The target is a bacterial LUD domain-containing protein. The site on it combines an exposed strand edge, where a binder can pair backbone to backbone, with neighboring helices and loops.

Target sequence: MLNDFIKQSELVGNKNEVLDFDSMKKYLDNNDYEFIFLPSFKLEKVIDIGKEGISSAIVEADYGIAETGTVVIDSKDILLRKATCLAEKLDIILFKSKILKKLEDISSFLKEKTENDGYVAFITGASRTADIERVLTIGVHGPCETNIFIIEDK

The starting design, a 91-residue minibinder: RIRRFRINGVFDVELSEPPPQSYIVLYVNRQENVIVIYIGNPYPDDDDEISYAFGEVTFDLDDDDDDDDDFDLDELLDILKEFIFELLKFQ

All structures and binding effects here were inferred by computation, not measured. At each step, a script made mutations in the parent, the best design so far.

## Step 1

Applied to the starting binder, arginine 30 to glutamate and leucine 80 to phenylalanine were predicted to hurt binding. Glu30 lost arginine's hydrogen bonds and put a negative charge beside target Asp117, a plausible source of repulsion. Phe80 kept the contact with target Phe122.

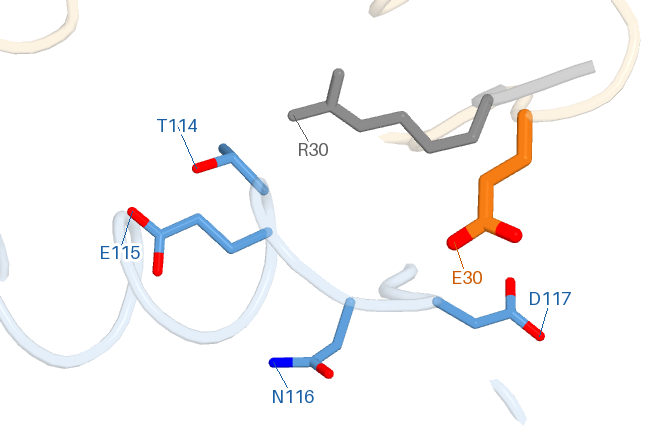
Arginine 30 (gray) to glutamate (orange), with target Thr114, Asn116 and Asp117 in blue. These views use one predicted model apiece and draw its polar contacts as dashes; the text follows the consensus of the predictions, so the two can differ.

## Step 2

With alanine 53 to phenylalanine, phenylalanine 71 to tyrosine, leucine 76 to phenylalanine and leucine 77 to glycine, predicted binding fell sharply. Leu77 had rested against target Leu103, Glu104, Ser107 and Leu110. Glycine surrendered nearly all of that and may have destabilized the binder's helix. Position 71 also lost target Thr114.

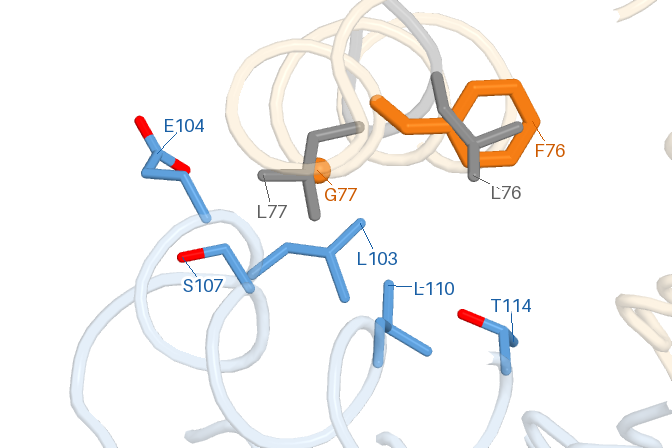
Leucine 77 to glycine and leucine 76 to phenylalanine, near target Leu103, Leu110 and Thr114.

## Step 3

Computed against the parent, valine 28 to threonine with arginine 30 to tyrosine came out worse. Thr28 lost valine's packing and its backbone pairing with target Gly118, while Tyr30 merely leaned on target Asp117. This end of the binder's strand apparently loosened.

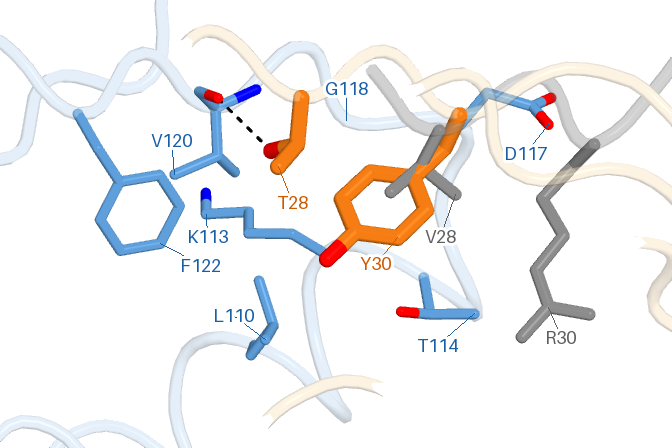
Arginine 30 to tyrosine and valine 28 to threonine, old binder overlaid on the new pose, near target Thr114, Asp117 and Gly118.

## Step 4

The sequence containing isoleucine 24 to valine and leucine 26 to methionine was predicted to bind more tightly, and became the parent. Both positions kept their backbone hydrogen bonds and added packing: Val24 against target Phe122, and the flexible Met26 against target Thr114 and Val120. Either or both could explain the gain.

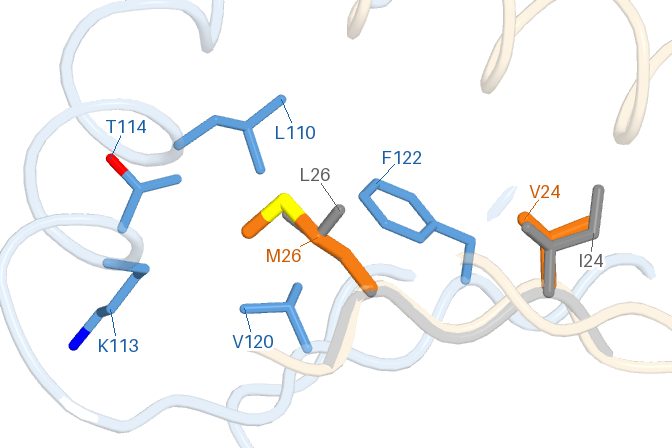
Leucine 26 to methionine and isoleucine 24 to valine, beside target Thr114, Val120 and Phe122.

## Step 5

Applied together, proline 42 to glycine, proline 44 to leucine, leucine 73 to phenylalanine and lysine 81 to arginine were predicted to help binding, and were carried forward.

Leu44 traded target His141 for Gly50 and Lys82, Phe73 added target Leu110, and Arg81 formed salt bridges to target Glu67 and Glu104, where the parent's lysine bridged only Glu104. These gains apparently outweighed losing position 42's backbone bond to target His141.

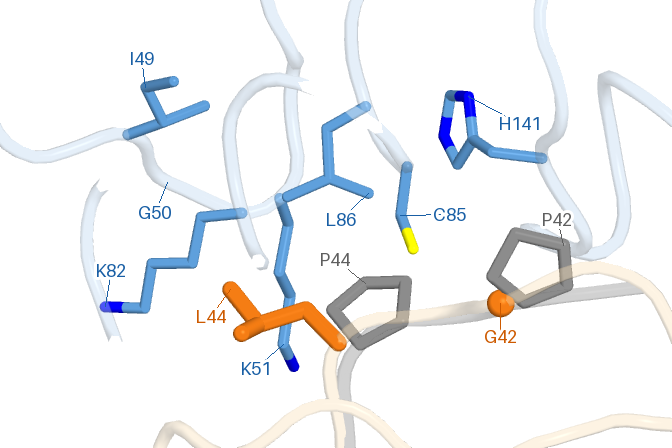
Proline 44 to leucine and proline 42 to glycine, near target Lys51, Lys82, Leu86 and His141.

## Step 6

After valine 24 to asparagine, glycine 42 to asparagine, glutamate 49 to serine and phenylalanine 73 to tyrosine, modelled binding dropped steeply. The binder's strand slipped out of register: Asn24 paired with target Thr124, and Met26 took over target Phe122. Polar asparagine may have suited valine's greasy spot poorly.

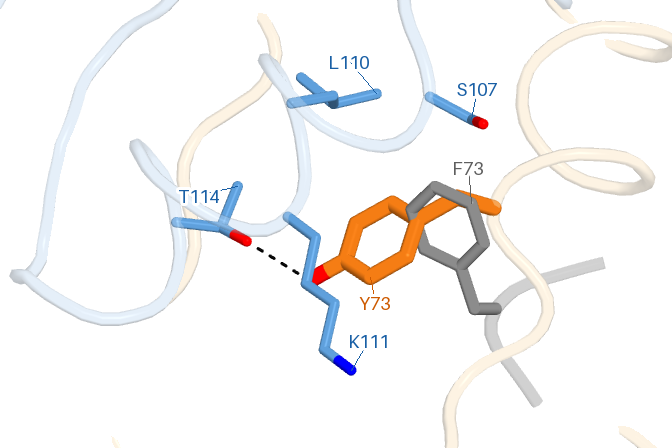
Phenylalanine 73 to tyrosine, beside target Ser107, Leu110, Lys111 and Thr114.

## Step 7

For glutamate 49 to alanine with leucine 88 to tyrosine, the computed outcome was negative. Tyr88 kept target Thr68, reached Val12 and hydrogen-bonded to Gln8, while position 49 lost only glancing contacts. The contacts left the decline unexplained.

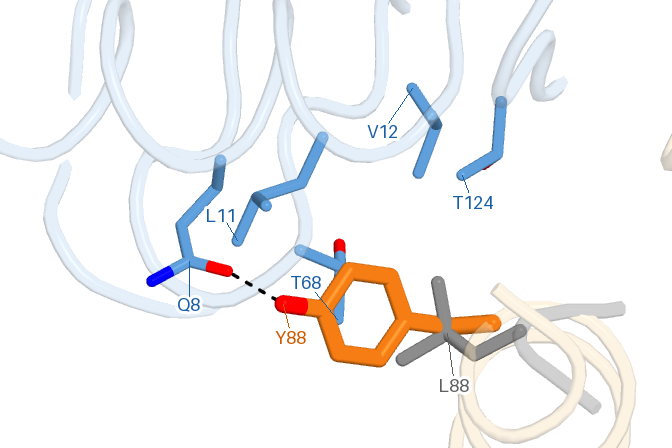
Leucine 88 to tyrosine, near target Gln8, Val12 and Thr68.

## Step 8

The design carrying tyrosine 23 to serine, arginine 30 to leucine, glutamine 31 to histidine and aspartate 46 to tyrosine was predicted to bind far more loosely. Ser23 lost the ring's hold on target Thr84, Cys85 and Ile123, and Leu30 lost arginine's hydrogen bonds. The strand slipped, perhaps because both ends were weakened.

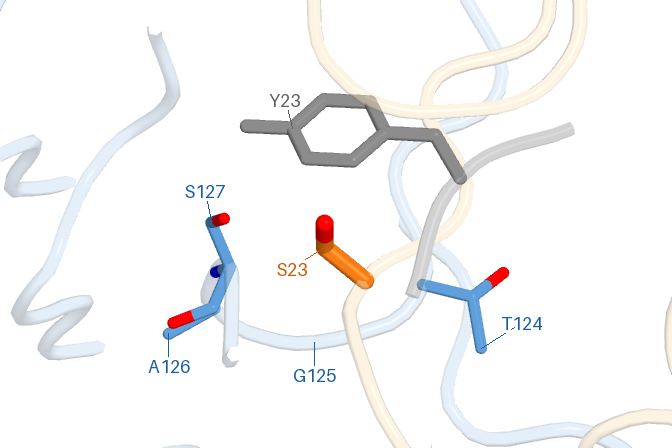
Tyrosine 23 to serine, old binder overlaid on the new pose, near target Thr124 through Ser127.

## Step 9

Applied to the parent, serine 22 to threonine and aspartate 62 to serine were predicted to be neutral, and were not kept. Thr22 preserved the backbone pairing with target Thr124, swapping other hydrogen bonds for packing. Position 62 stayed off the interface.

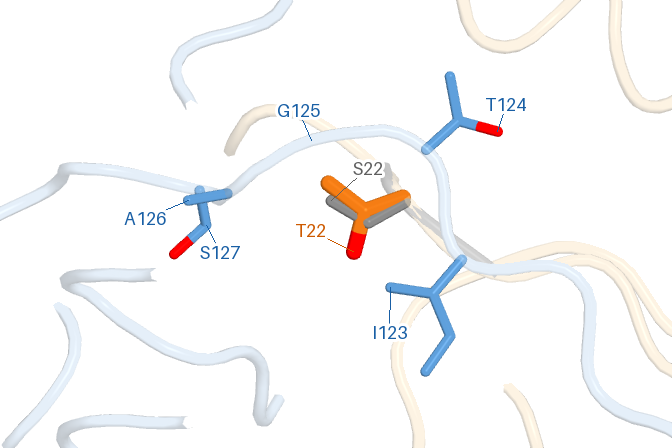
Serine 22 to threonine, beside target Thr124, Gly125 and Ala126.

## Step 10

With valine 28 to histidine, asparagine 41 to histidine, leucine 44 to tryptophan and phenylalanine 73 to serine, expected binding plunged. The binder moved, and Trp44, possibly too bulky, left leucine's patch around target Lys82 and Leu86. His28 lost the pairing with target Gly118, and little Ser73 only grazed the helix that phenylalanine had covered.

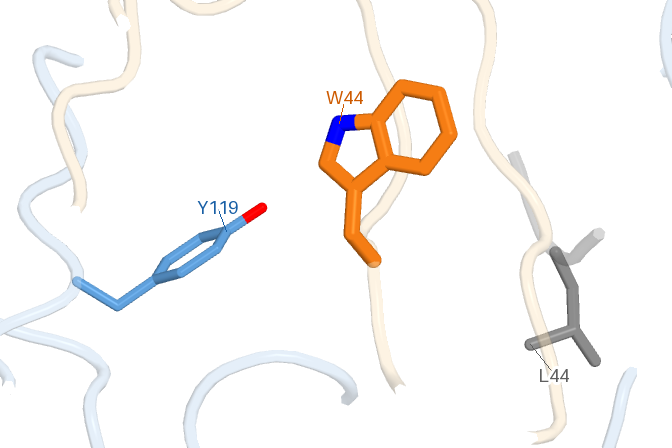
Leucine 44 to tryptophan, old binder overlaid on the new pose, with target Tyr119.

## Step 11

Computed against the parent, proline 18 to tryptophan with glutamate 49 to alanine was unfavorable. Trp18 gained only a brush with target Ile132, and Ala49 lost faint contacts with target Ile78 and Arg81. Lost attraction to that arginine might have mattered, but the contacts gave no firm explanation.

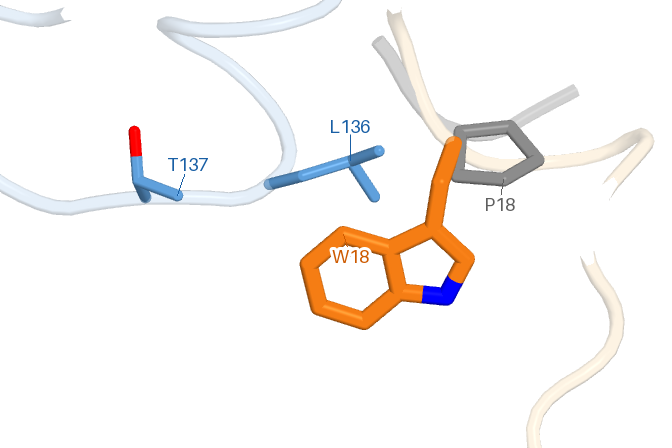
Proline 18 to tryptophan, near target Leu136 and Thr137.

## Step 12

The sequence containing valine 25 to alanine, leucine 80 to isoleucine, arginine 81 to lysine and phenylalanine 85 to glutamine was predicted to bind about as tightly, so the parent stayed. Contacts with target Ala121, Glu67 and Thr68 faded, perhaps offset as Ile80 and Lys81 settled against target Leu103.

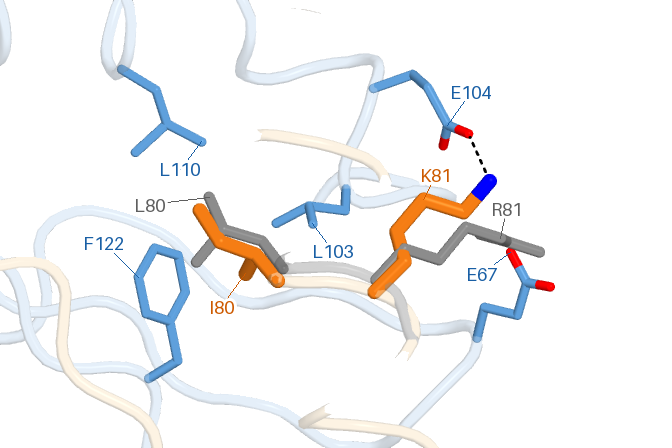
Arginine 81 to lysine and leucine 80 to isoleucine, near target Glu67, Leu103, Glu104 and Phe122.

## Step 13

Together, tyrosine 23 to tryptophan, methionine 26 to valine, isoleucine 50 to lysine and leucine 76 to histidine were predicted to harm binding greatly. Ile50 had nestled among target Arg81, Lys82, Cys85 and Leu86. Lysine lost that patch, plausibly repelled by its positive charges. The pose changed, and the shorter Val26 no longer reached target Thr114.

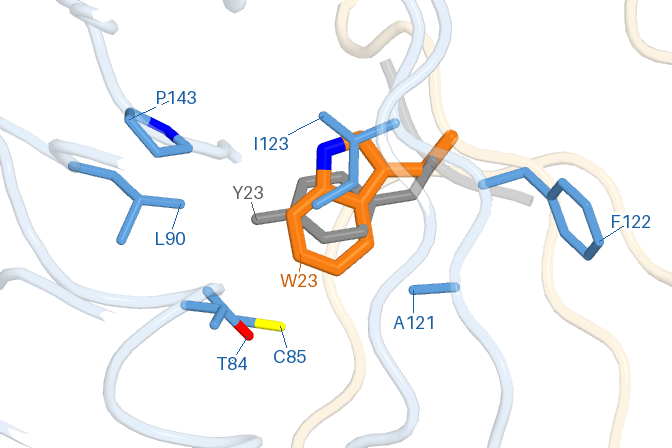
Tyrosine 23 to tryptophan, beside target Thr84, Cys85, Ala121 and Ile123.

## Step 14

After leucine 15 to phenylalanine, proline 20 to tyrosine, methionine 26 to tyrosine and tyrosine 52 to tryptophan, predicted binding went down. Tyr26 traded methionine's packing for contact with target Leu110 and a hydrogen bond to Thr114. Binder Val24 and Ile35 also lost packing, suggesting that the larger ring disturbed the fit.

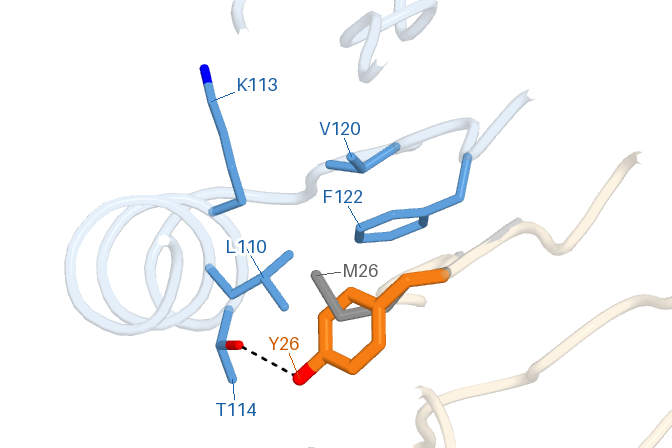
Methionine 26 to tyrosine, beside target Leu110, Thr114 and Val120.

## Step 15

For leucine 15 to alanine with tyrosine 23 to histidine, the computed outcome was flat, leaving the parent in place. His23 gave up target Thr84 and Cys85 but still lay against Ile123, so a smaller ring seemed sufficient. Position 15 had no lasting contact either way.

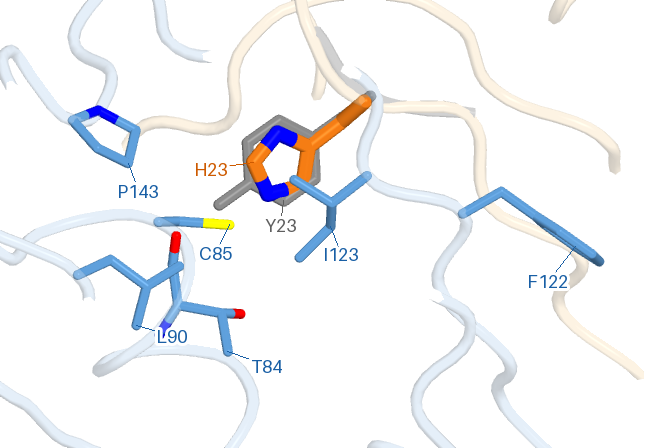
Tyrosine 23 to histidine, near target Thr84, Cys85 and Ile123.

## Step 16

The design with valine 24 to isoleucine, tyrosine 27 to arginine, arginine 30 to glutamine and aspartate 48 to glutamate was predicted to bind more loosely. Gln30 hydrogen-bonded to the backbone of target Glu115 instead of Thr114. Most other contacts survived, leaving the cause unclear.

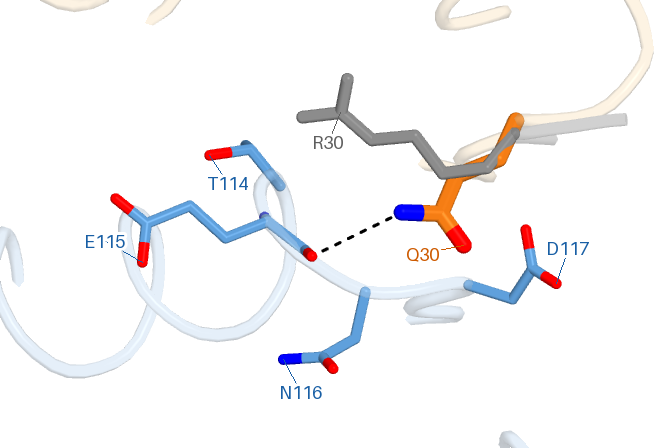
Arginine 30 to glutamine, beside target Thr114 through Asp117.

## Step 17

Applied to the parent, glutamate 49 to arginine and tyrosine 52 to isoleucine were predicted to be detrimental. Lacking tyrosine's ring and hydroxyl, Ile52 lost both packing and a hydrogen bond with target Tyr119, and the binder shifted. Arg49 made no lasting contact and may have been repelled by target Arg81.

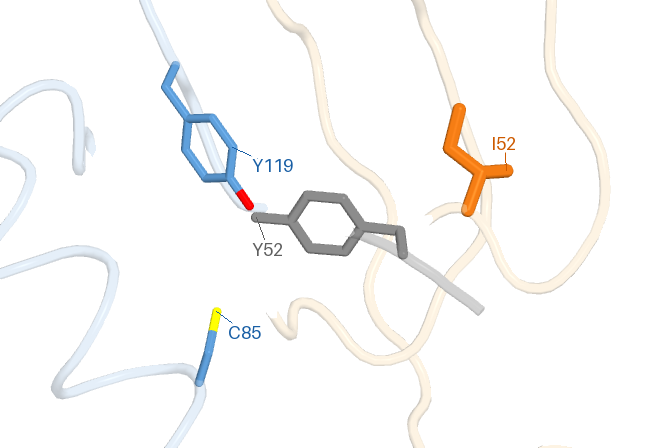
Tyrosine 52 to isoleucine, near target Cys85 and Tyr119.

## Step 18

With proline 20 to glutamate, methionine 26 to leucine, arginine 30 to serine and phenylalanine 71 to histidine, modelled binding fell a long way. Leu26 kept its backbone bond to target Val120 but lost the packing there. Binder positions 30, 35 and 71 all let go of target Thr114, losses that probably added up.

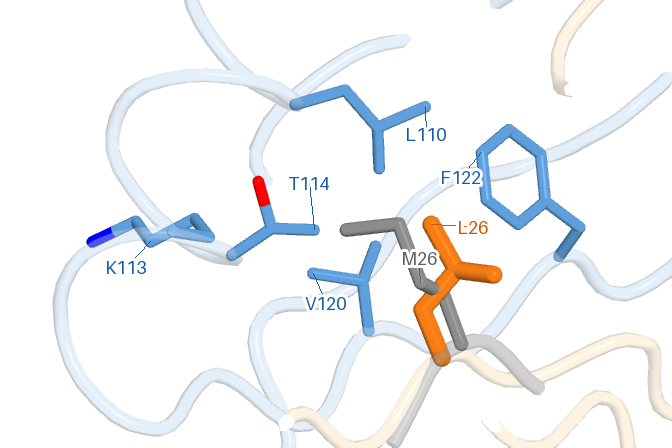
Methionine 26 to leucine, beside target Thr114, Val120 and Phe122.

## What this target wants

The best design came from step 5 and included the mutations of step 4. It was predicted to bind far better than the starting design.

Final sequence: RIRRFRINGVFDVELSEPPPQSYVVMYVNRQENVIVIYIGNGYLDDDDEISYAFGEVTFDLDDDDDDDDDFDFDELLDILREFIFELLKFQ

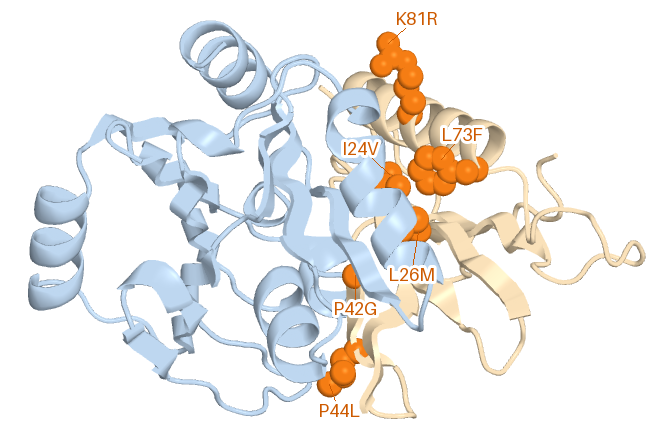
The final complex, with the target pale blue, the binder pale orange and side chains changed from the start as orange spheres.

The predictions favored a binder strand, positions 22 to 28, paired in register with target Thr124, Phe122, Val120 and Gly118. It did best with a ring at 23, hydrophobic Val24, Met26 and Val28, and Arg30 just beyond. Every design replacing that arginine fared worse, although mutations always came in groups, so individual credit remained an inference.

Elsewhere, the predictions favored aliphatic Leu44 and Ile50 against target Lys82 and Leu86, Tyr52 against target Tyr119, and Phe71 against target Thr114. On the binder's helix, they preferred hydrophobic side chains at 73, 77 and 80, and a positive one at 81 facing target Glu104.

They argued against an acid beside target Asp117, positive charge near target Arg81 and Lys82, replacing binder Glu49, large rings at binder positions 26 and 44, and tiny side chains at 23, 73 and 77.